The target was the mycofactocin system protein MftB from an unclassified Sanguibacter, possibly a single domain of it: MSYVLNPSLEIVEAEGGGIALDKKSGAYLQLNPLGFTVLQAMIDGRSLAEIHDDLVQEFPEQAGRIGADLDALEQDLLARSVVKKARR

The starting design was a 90-residue minibinder: GPKISEKKLKKIILEAADGKDQEEVMERLEKLIKEKIQENKDYSLDDNIVDPKEMIDKIAKELGLSEKKEKKVKKFYKKFLKRILKKYNQ

Co-folded model of the target and the binder:
Amino acid sequence: MSYVLNPSLEIVEAEGGGIALDKKSGAYLQLNPLGFTVLQAMIDGRSLAEIHDDLVQEFPEQAGRIGADLDALEQDLLARSVVKKARR
Amino acid sequence: GPKISEKKLKKIILEAADGKDQEEVMERLEKLIKEKIQENKDYSLDDNIVDPKEMIDKIAKELGLSEKKEKKVKKFYKKFLKRILKKYNQ
Repeated sequence: MSYVLNPSLEIVEAEGGGIALDKKSGAYLQLNPLGFTVLQAMIDGRSLAEIHDDLVQEFPEQAGRIGADLDALEQDLLARSVVKKARR
Repeated sequence: GPKISEKKLKKIILEAADGKDQEEVMERLEKLIKEKIQENKDYSLDDNIVDPKEMIDKIAKELGLSEKKEKKVKKFYKKFLKRILKKYNQ
């Protein structure tokens, strides 16, 4: 499964994370550094499985929770229309 | 998302409801949002999104603002968004 950024959105790297902004709807979201990194990886074509494995390597003590946390972030981004699923 | 002090946000919303939309109030809102984002230096994939509109709408409803005051809060938020857009050249 891969993702694309909602076409109406722009993302901007900002100090301490990132911003997703929808000029049409006026939606504005501030993301923390790790959340923004995951968002960028998703829209760069990385699967959640690939992102999960990278996070487990970086944060091995968190391995037991990373899957659930990543699923929750994906659902949140979909629910807020930040990303859309793309065919693969 | 990251915790934002509801007490501080409520004060800003009440000021906005009274038509106070000067730069100092806008700076307090931006600072409040960024305080939670800048605390994350380690693993923090939970509580990773701040949606200020959602938080403002929740508190405005909780306060029971009149239609007139709600319109002032919406005008304040639109002005805040324009400030953010200008800051990031959007």

The site on MftB combined a sheet, including Leu21, Tyr28, Leu29 and Gln30, with a helical surface bearing Leu34, Arg65, Asp69 and Arg80. The binder laid its fourth helix against the sheet and ran the loop between its second and third helices across both surfaces. All structures and binding outcomes described here were computed, not measured.

## Trial 1: Asp51Glu

Asp51Glu ranked worse than the starting design. At the end of the binder's loop, Asp51 had rested on target Leu29 and formed a salt bridge with target Arg80. Glutamate kept the charge but added a methylene, so reach may have mattered, although the variant could not be placed reliably enough to tell.

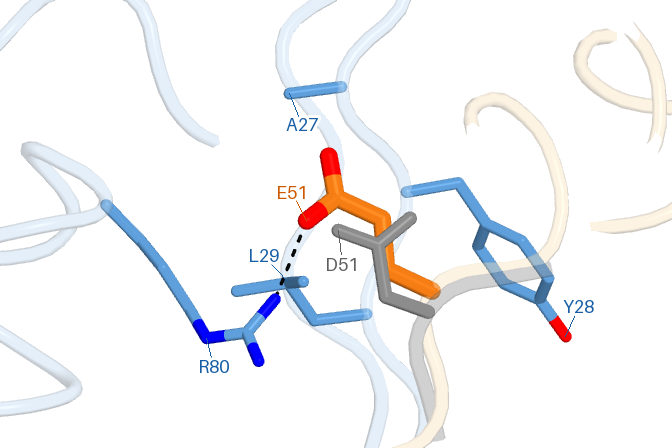
Asp51Glu near target Ala27, Tyr28, Leu29 and Arg80, with the old side chain gray, the new one orange and target residues blue. Here and below, any dashes link polar atoms that lie close in one sampled model; a bond that most other predictions lack is treated as absent in the text.

## Trial 2: Leu45Glu + Asn48Leu + Pro52Ala

Leu45Glu + Asn48Leu + Pro52Ala was predicted to bind far worse. Loop residue Leu45 had contacted target Leu34, Asp69 and Leu70, Asn48 had paired its backbone with target Asn32, and Pro52 in the third helix had touched target Tyr28. A glutamate near the target's acidic Asp69 might have been repelled, but the new pose was uncertain and no single change could be blamed.

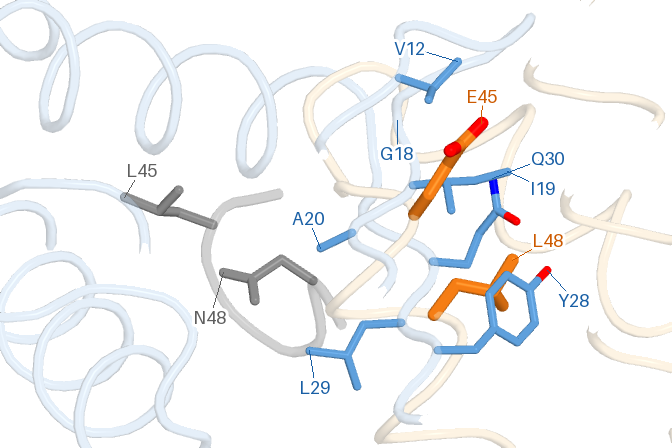
Leu45Glu and Asn48Leu, overlaid on the earlier pose, with target residues including Tyr28, Leu29 and Gln30.

## Trial 3: Asp46Pro

Asp46Pro ranked about level with the starting design. This loop position exchanged a salt bridge with target Arg65 for packing against target Asp69. Binder Asn48 reached target Gly35, while binder Ser44 lost one hydrogen bond to target Asn32 and binder Ile49 left target Leu73 and Asp76. Gains and losses apparently cancelled, and the change was not kept.

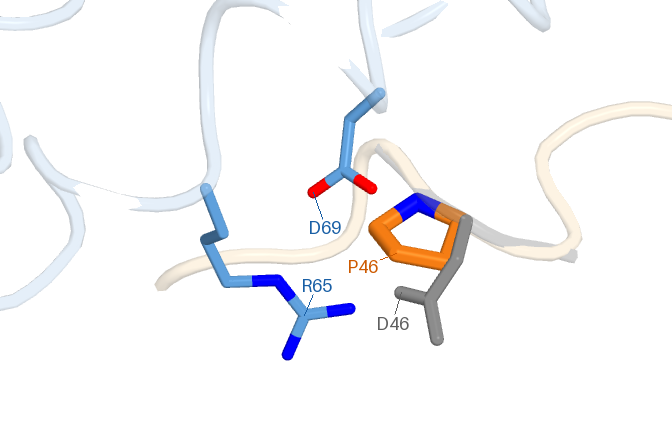
Asp46Pro beside target Arg65 and Asp69.

## Trial 4: Ile84Val

Ile84Val left predicted binding essentially unchanged. Both side chains packed from the fourth helix onto target Tyr28, suggesting that the smaller branched residue covered the ring adequately. Isoleucine stayed.

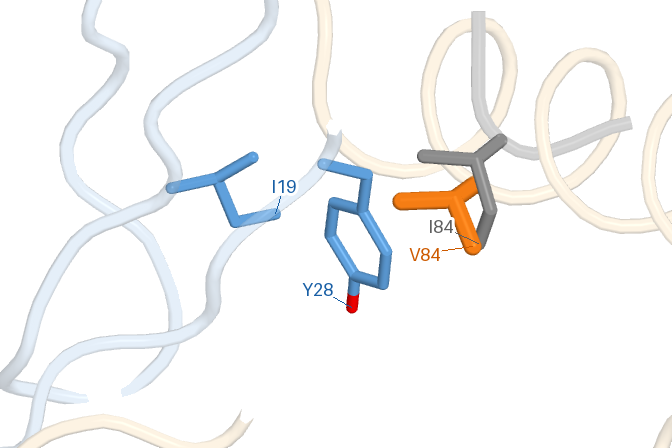
Ile84Val with target Ile19 and Tyr28.

## Trial 5: Leu85Glu

With Leu85Glu, the ranking hardly moved. Leucine, also in the fourth helix, had touched target Leu21 and Lys23. Glutamate retained the Leu21 contact, presumably through its methylenes, but formed no salt bridge with the lysine. It was not adopted.

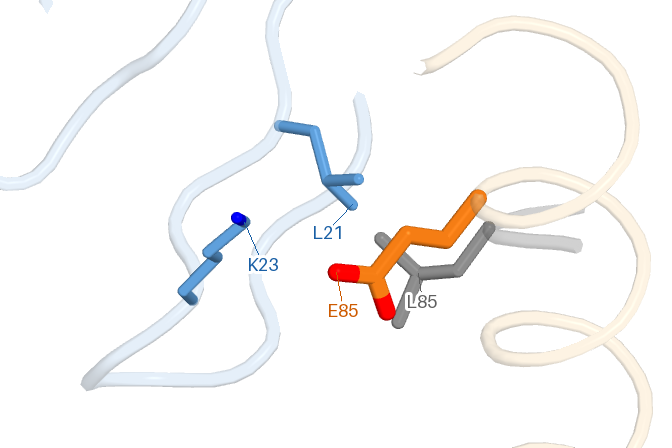
Leu85Glu next to target Leu21 and Lys23.

## Trial 6: Asp47Ala

Asp47Ala was expected to be a weaker binder. The loop aspartate had only grazed target Asn32, and the variant had no dependable pose, so the contacts did not explain the loss.

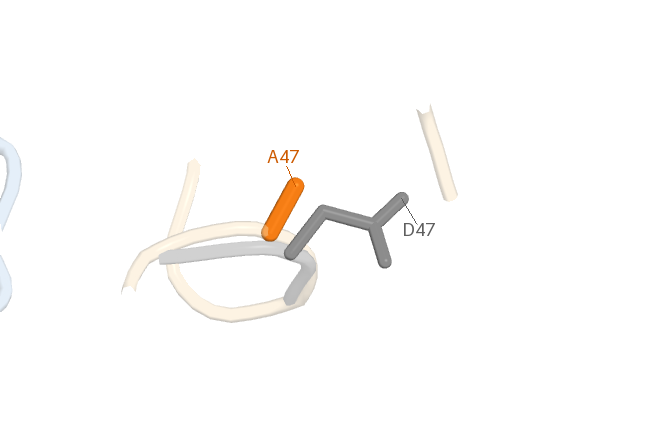
Asp47Ala, with no target residue near enough to draw.

## Trial 7: Ile33Ala + Ser44Pro + Pro52Leu

Ile33Ala + Ser44Pro + Pro52Leu ranked better and became the current lead. In the second helix, Ala33 touched target Tyr28, whereas isoleucine had touched target Gln30. In the loop, Pro44 gave up serine's side-chain hydrogen bond to target Asn32, kept the backbone one and added packing on target Leu34. Leu52 still lay against Tyr28 and now also formed a backbone hydrogen bond with it, plausibly because leucine has the amide hydrogen that proline lacks.

Binder Lys53, Tyr77 and Ile84 gained contacts with target Ala27, Gly26 and Leu21, respectively, while binder Ile37 lost its contacts. Credit could not be divided among the three changes.

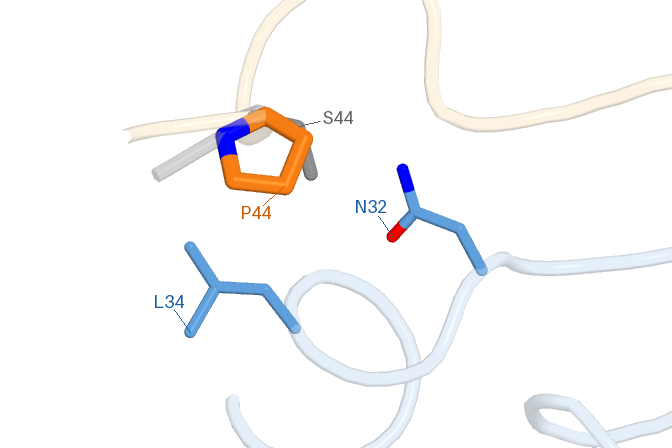
Ser44Pro beside target Asn32 and Leu34.

## Trial 8: Ile37Met

Ile37Met was predicted to bind about as well as the current lead. Isoleucine in the second helix now had no consistent target contact, whereas the longer methionine reached target Gln30. That contact seemed to add little, and the change was dropped.

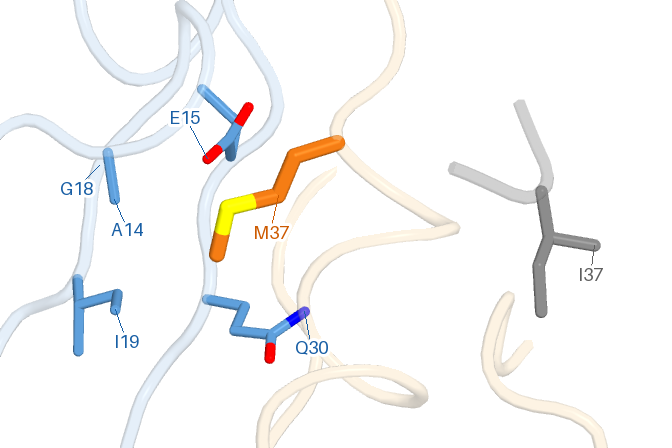
Ile37Met, with the old binder overlaid on the new pose, near target Ala14, Glu15, Ile19 and Gln30.

## Trial 9: Asp46Pro

Asp46Pro, tried on the current lead, ranked better and was carried forward. The salt bridge with target Arg65 disappeared, proline only brushed target Arg65 and Asp69, and binder Ile84 left target Leu21. These contacts did not account for the gain. Proline may have stiffened the loop in a useful shape, but its neutral result in trial 3 suggested that any benefit depended on the surrounding sequence.

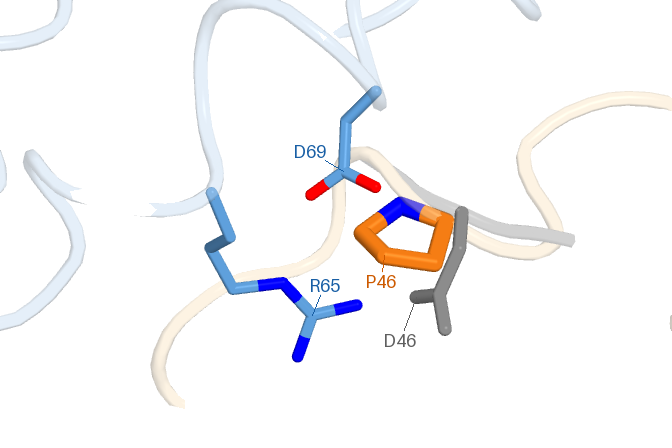
Asp46Pro with target Arg65 and Asp69.

## Trial 10: Asp51Met

Asp51Met was expected to be a much weaker binder. Methionine touched target Arg80 but lost both the salt bridge and the packing on target Leu29. Binder Ile49 also left Arg80, and a new salt bridge to it from binder Glu54 did not compensate. Taken with the glutamate result, this suggested that position 51 needed a side chain both short and acidic.

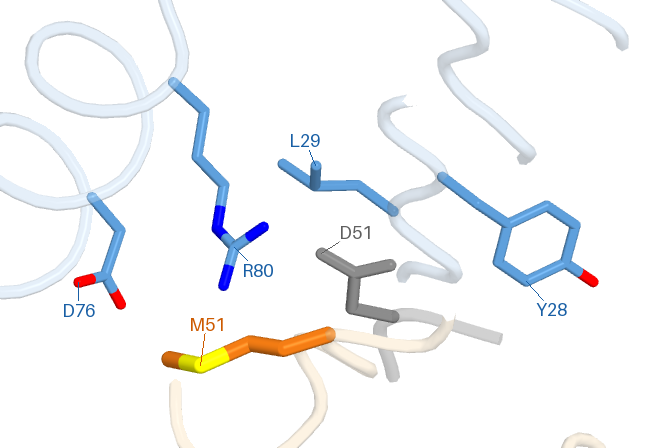
Asp51Met among target Tyr28, Leu29, Asp76 and Arg80.

## Trial 11: Gln90Asn

Gln90Asn made no appreciable difference to the ranking and was not kept. The terminal glutamine had only skimmed target Glu10 and Val12, so little was apparently lost when the shorter asparagine made no lasting contact.

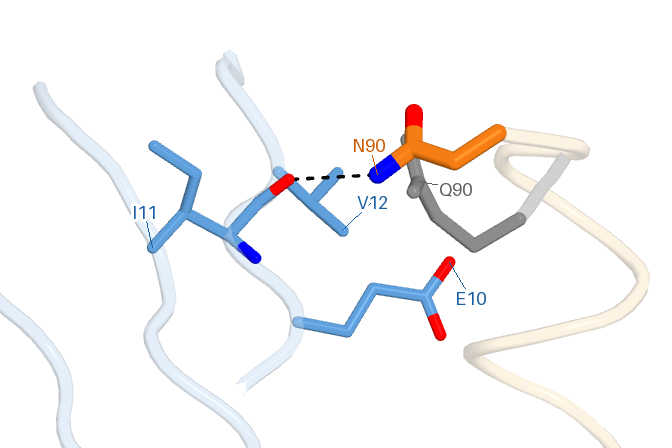
Gln90Asn near target Glu10, Ile11 and Val12.

## Trial 12: Glu54Leu

Glu54Leu ranked far worse. This third-helix glutamate made only marginal contact with target Arg80 in the current lead, although it had formed a salt bridge there in the starting design. Leucine may have removed a useful attraction, but with no trustworthy pose the size of the loss remained unexplained.

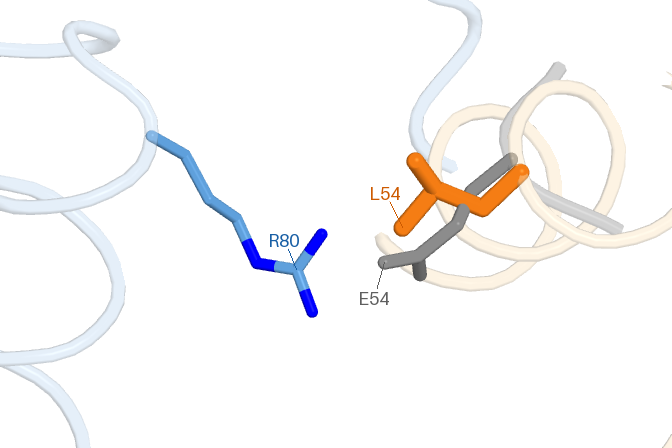
Lying near target Arg80, Glu54Leu is overlaid on the earlier pose.

## Trial 13: Lys36Met

Lys36Met was predicted to bind better and became the current lead. Neither side chain, in the second helix, held a contact with the target, although binder Ile84 regained target Leu21. The benefit was probably indirect, perhaps arising from packing within the binder.

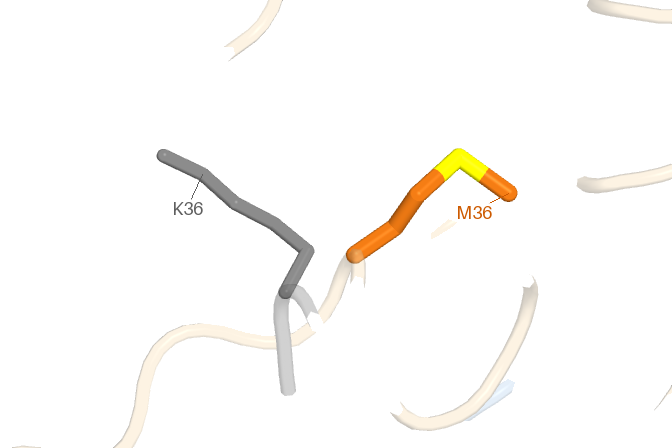
Lys36Met, with no target residue within drawing range.

## Trial 14: Leu45Arg

Leu45Arg was expected to be a stronger binder and was adopted. Leucine had packed on target Leu34, Asp69 and Leu70. Arginine instead lay along target Arg65, despite their shared charge, and its backbone hydrogen-bonded to target Asn32. Binder Pro46 now covered target Leu34, while binder Asp47 met target Ala72 and approached the like-charged Asp69. The gain therefore seemed to come from a rearranged loop, whose new contacts outweighed two unfavorable charge pairings.

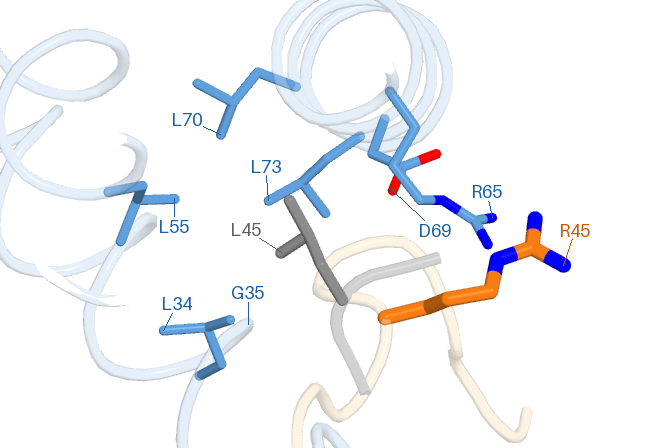
Leu45Arg with target residues including Leu34, Arg65, Asp69 and Leu70.

## Trial 15: Tyr43Phe

Tyr43Phe ranked worse than the current lead. The loop tyrosine had nestled among target Leu34, Phe59, Gln62, Arg65 and Ile66 and hydrogen-bonded to target Asp69. Phenylalanine lost that bond and retained only Phe59 and Gln62, suggesting that the hydroxyl held the ring in place.

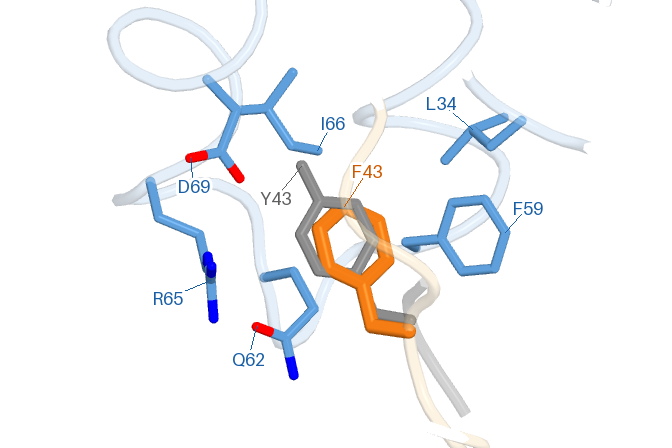
Tyr43Phe among target Leu34, Phe59, Gln62, Arg65, Ile66 and Asp69.

## Trial 16: Pro44Leu

Predicted binding was far worse with Pro44Leu. Proline had touched only target Leu34, and leucine extended to target Asp69 and Leu70 as well. However, binder Tyr43 lost target Leu34, Phe59 and Ile66. The larger, less constrained residue apparently won its contacts by displacing a more valuable neighbor.

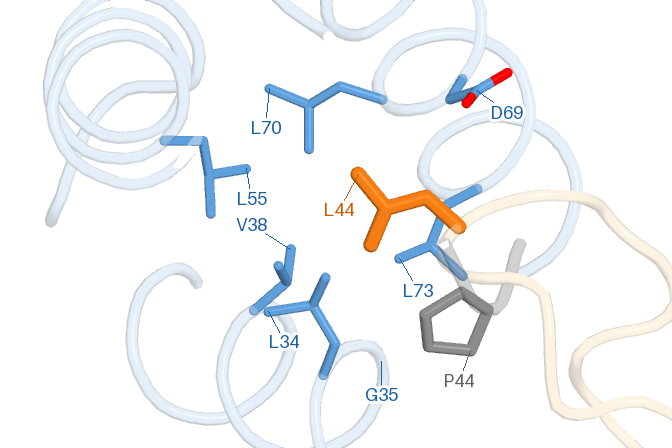
Pro44Leu, with the old binder overlaid on the new pose, near target residues including Leu34, Asp69 and Leu70.

## Trial 17: Asp47Val + Lys53Met + Leu85Glu

Asp47Val + Lys53Met + Leu85Glu ranked far worse. Val47 removed the like-charge pairing with target Asp69 while still touching target Ala72 and Leu73, and Met53 in the third helix kept lysine's contacts with target Gly26 and Ala27. Glu85 lost leucine's packing on target Glu10, Leu21 and Lys23 and brought a negative charge near Glu10. Binder Leu81 also left target Leu21.

Repulsion may have contributed, but Leu85Glu alone had been neutral in the starting design, whereas replacing Asp47 had been harmful. No single cause could be isolated.

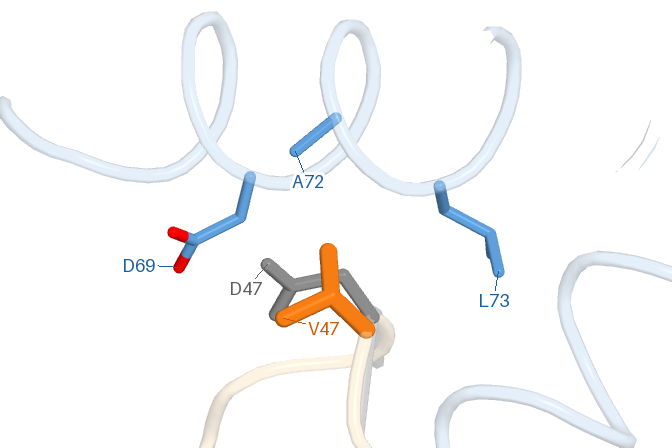
Asp47Val beside target Asp69, Ala72 and Leu73.

## Trial 18: Pro46Gln

Pro46Gln was expected to be a far weaker binder. Proline had packed on target Leu34 and Asp69, whereas glutamine held no stable contact. Binder Arg45 also lost its hydrogen bond to target Asn32 and its packing on target Arg65. Although binder Pro44 and Asn48 found new contacts, the rearranged loop seemed to depend on proline's rigid ring.

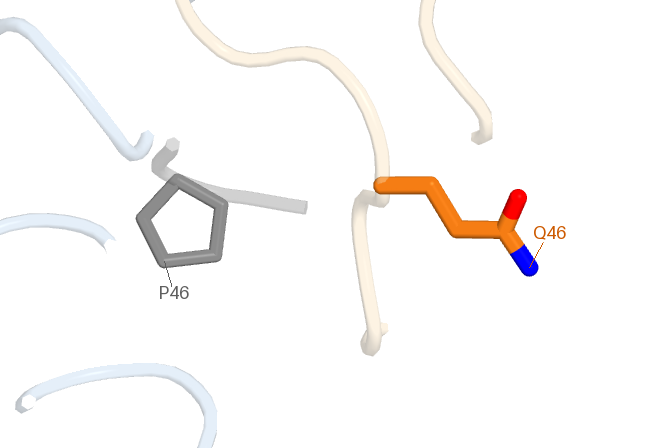
Pro46Gln, with the old binder overlaid on the new pose and no target residue close enough to draw.

## What the predictions favored

The best design came from trial 14 and carried Ile33Ala + Lys36Met + Ser44Pro + Leu45Arg + Asp46Pro + Pro52Leu. It ranked far better than the start, and its interface was modelled with confidence.

Its sequence was: GPKISEKKLKKIILEAADGKDQEEVMERLEKLAKEMIQENKDYPRPDNIVDLKEMIDKIAKELGLSEKKEKKVKKFYKKFLKRILKKYNQ

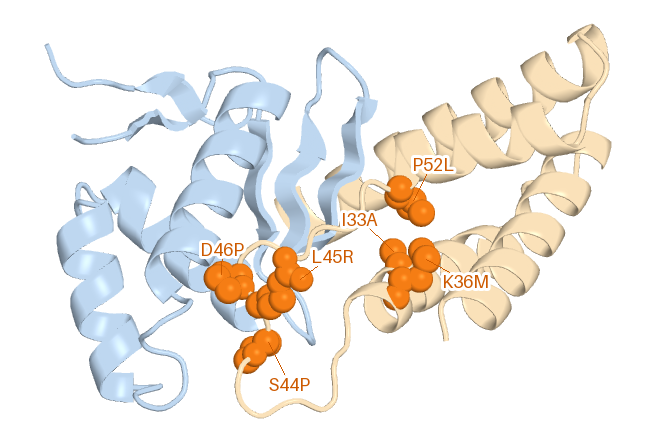
The final complex, with the target pale blue, the binder pale orange and side chains differing from the start as orange spheres.

On the target's helical surface, the predictions favored tyrosine at binder position 43, with its ring against target Leu34 and Phe59 and its hydroxyl bonded to target Asp69. They also favored compact prolines at binder positions 44 and 46, with arginine between them. Target Arg80 was best served by a short acid at binder position 51, with glutamate retained at 54.

Along the sheet, the favored design paired the backbones of binder Val50 and Leu52 with target Gln30 and Tyr28. Binder Ile49 covered target Leu29 and Leu31, and hydrophobic side chains at binder positions 80, 81, 84 and 85 covered target Tyr28 and Leu21, although single changes at 84 and 85 had been tolerated. Methionine was preferred to lysine at binder position 36, away from the interface.

Within the binder, the predictions argued against removing the Tyr43 hydroxyl, crowding that residue with leucine at 44, exchanging Pro46 for flexible glutamine, or lengthening or neutralizing Asp51. They also discouraged hydrophobic replacements for Asp47 and Glu54, even where those acids scarcely touched the target.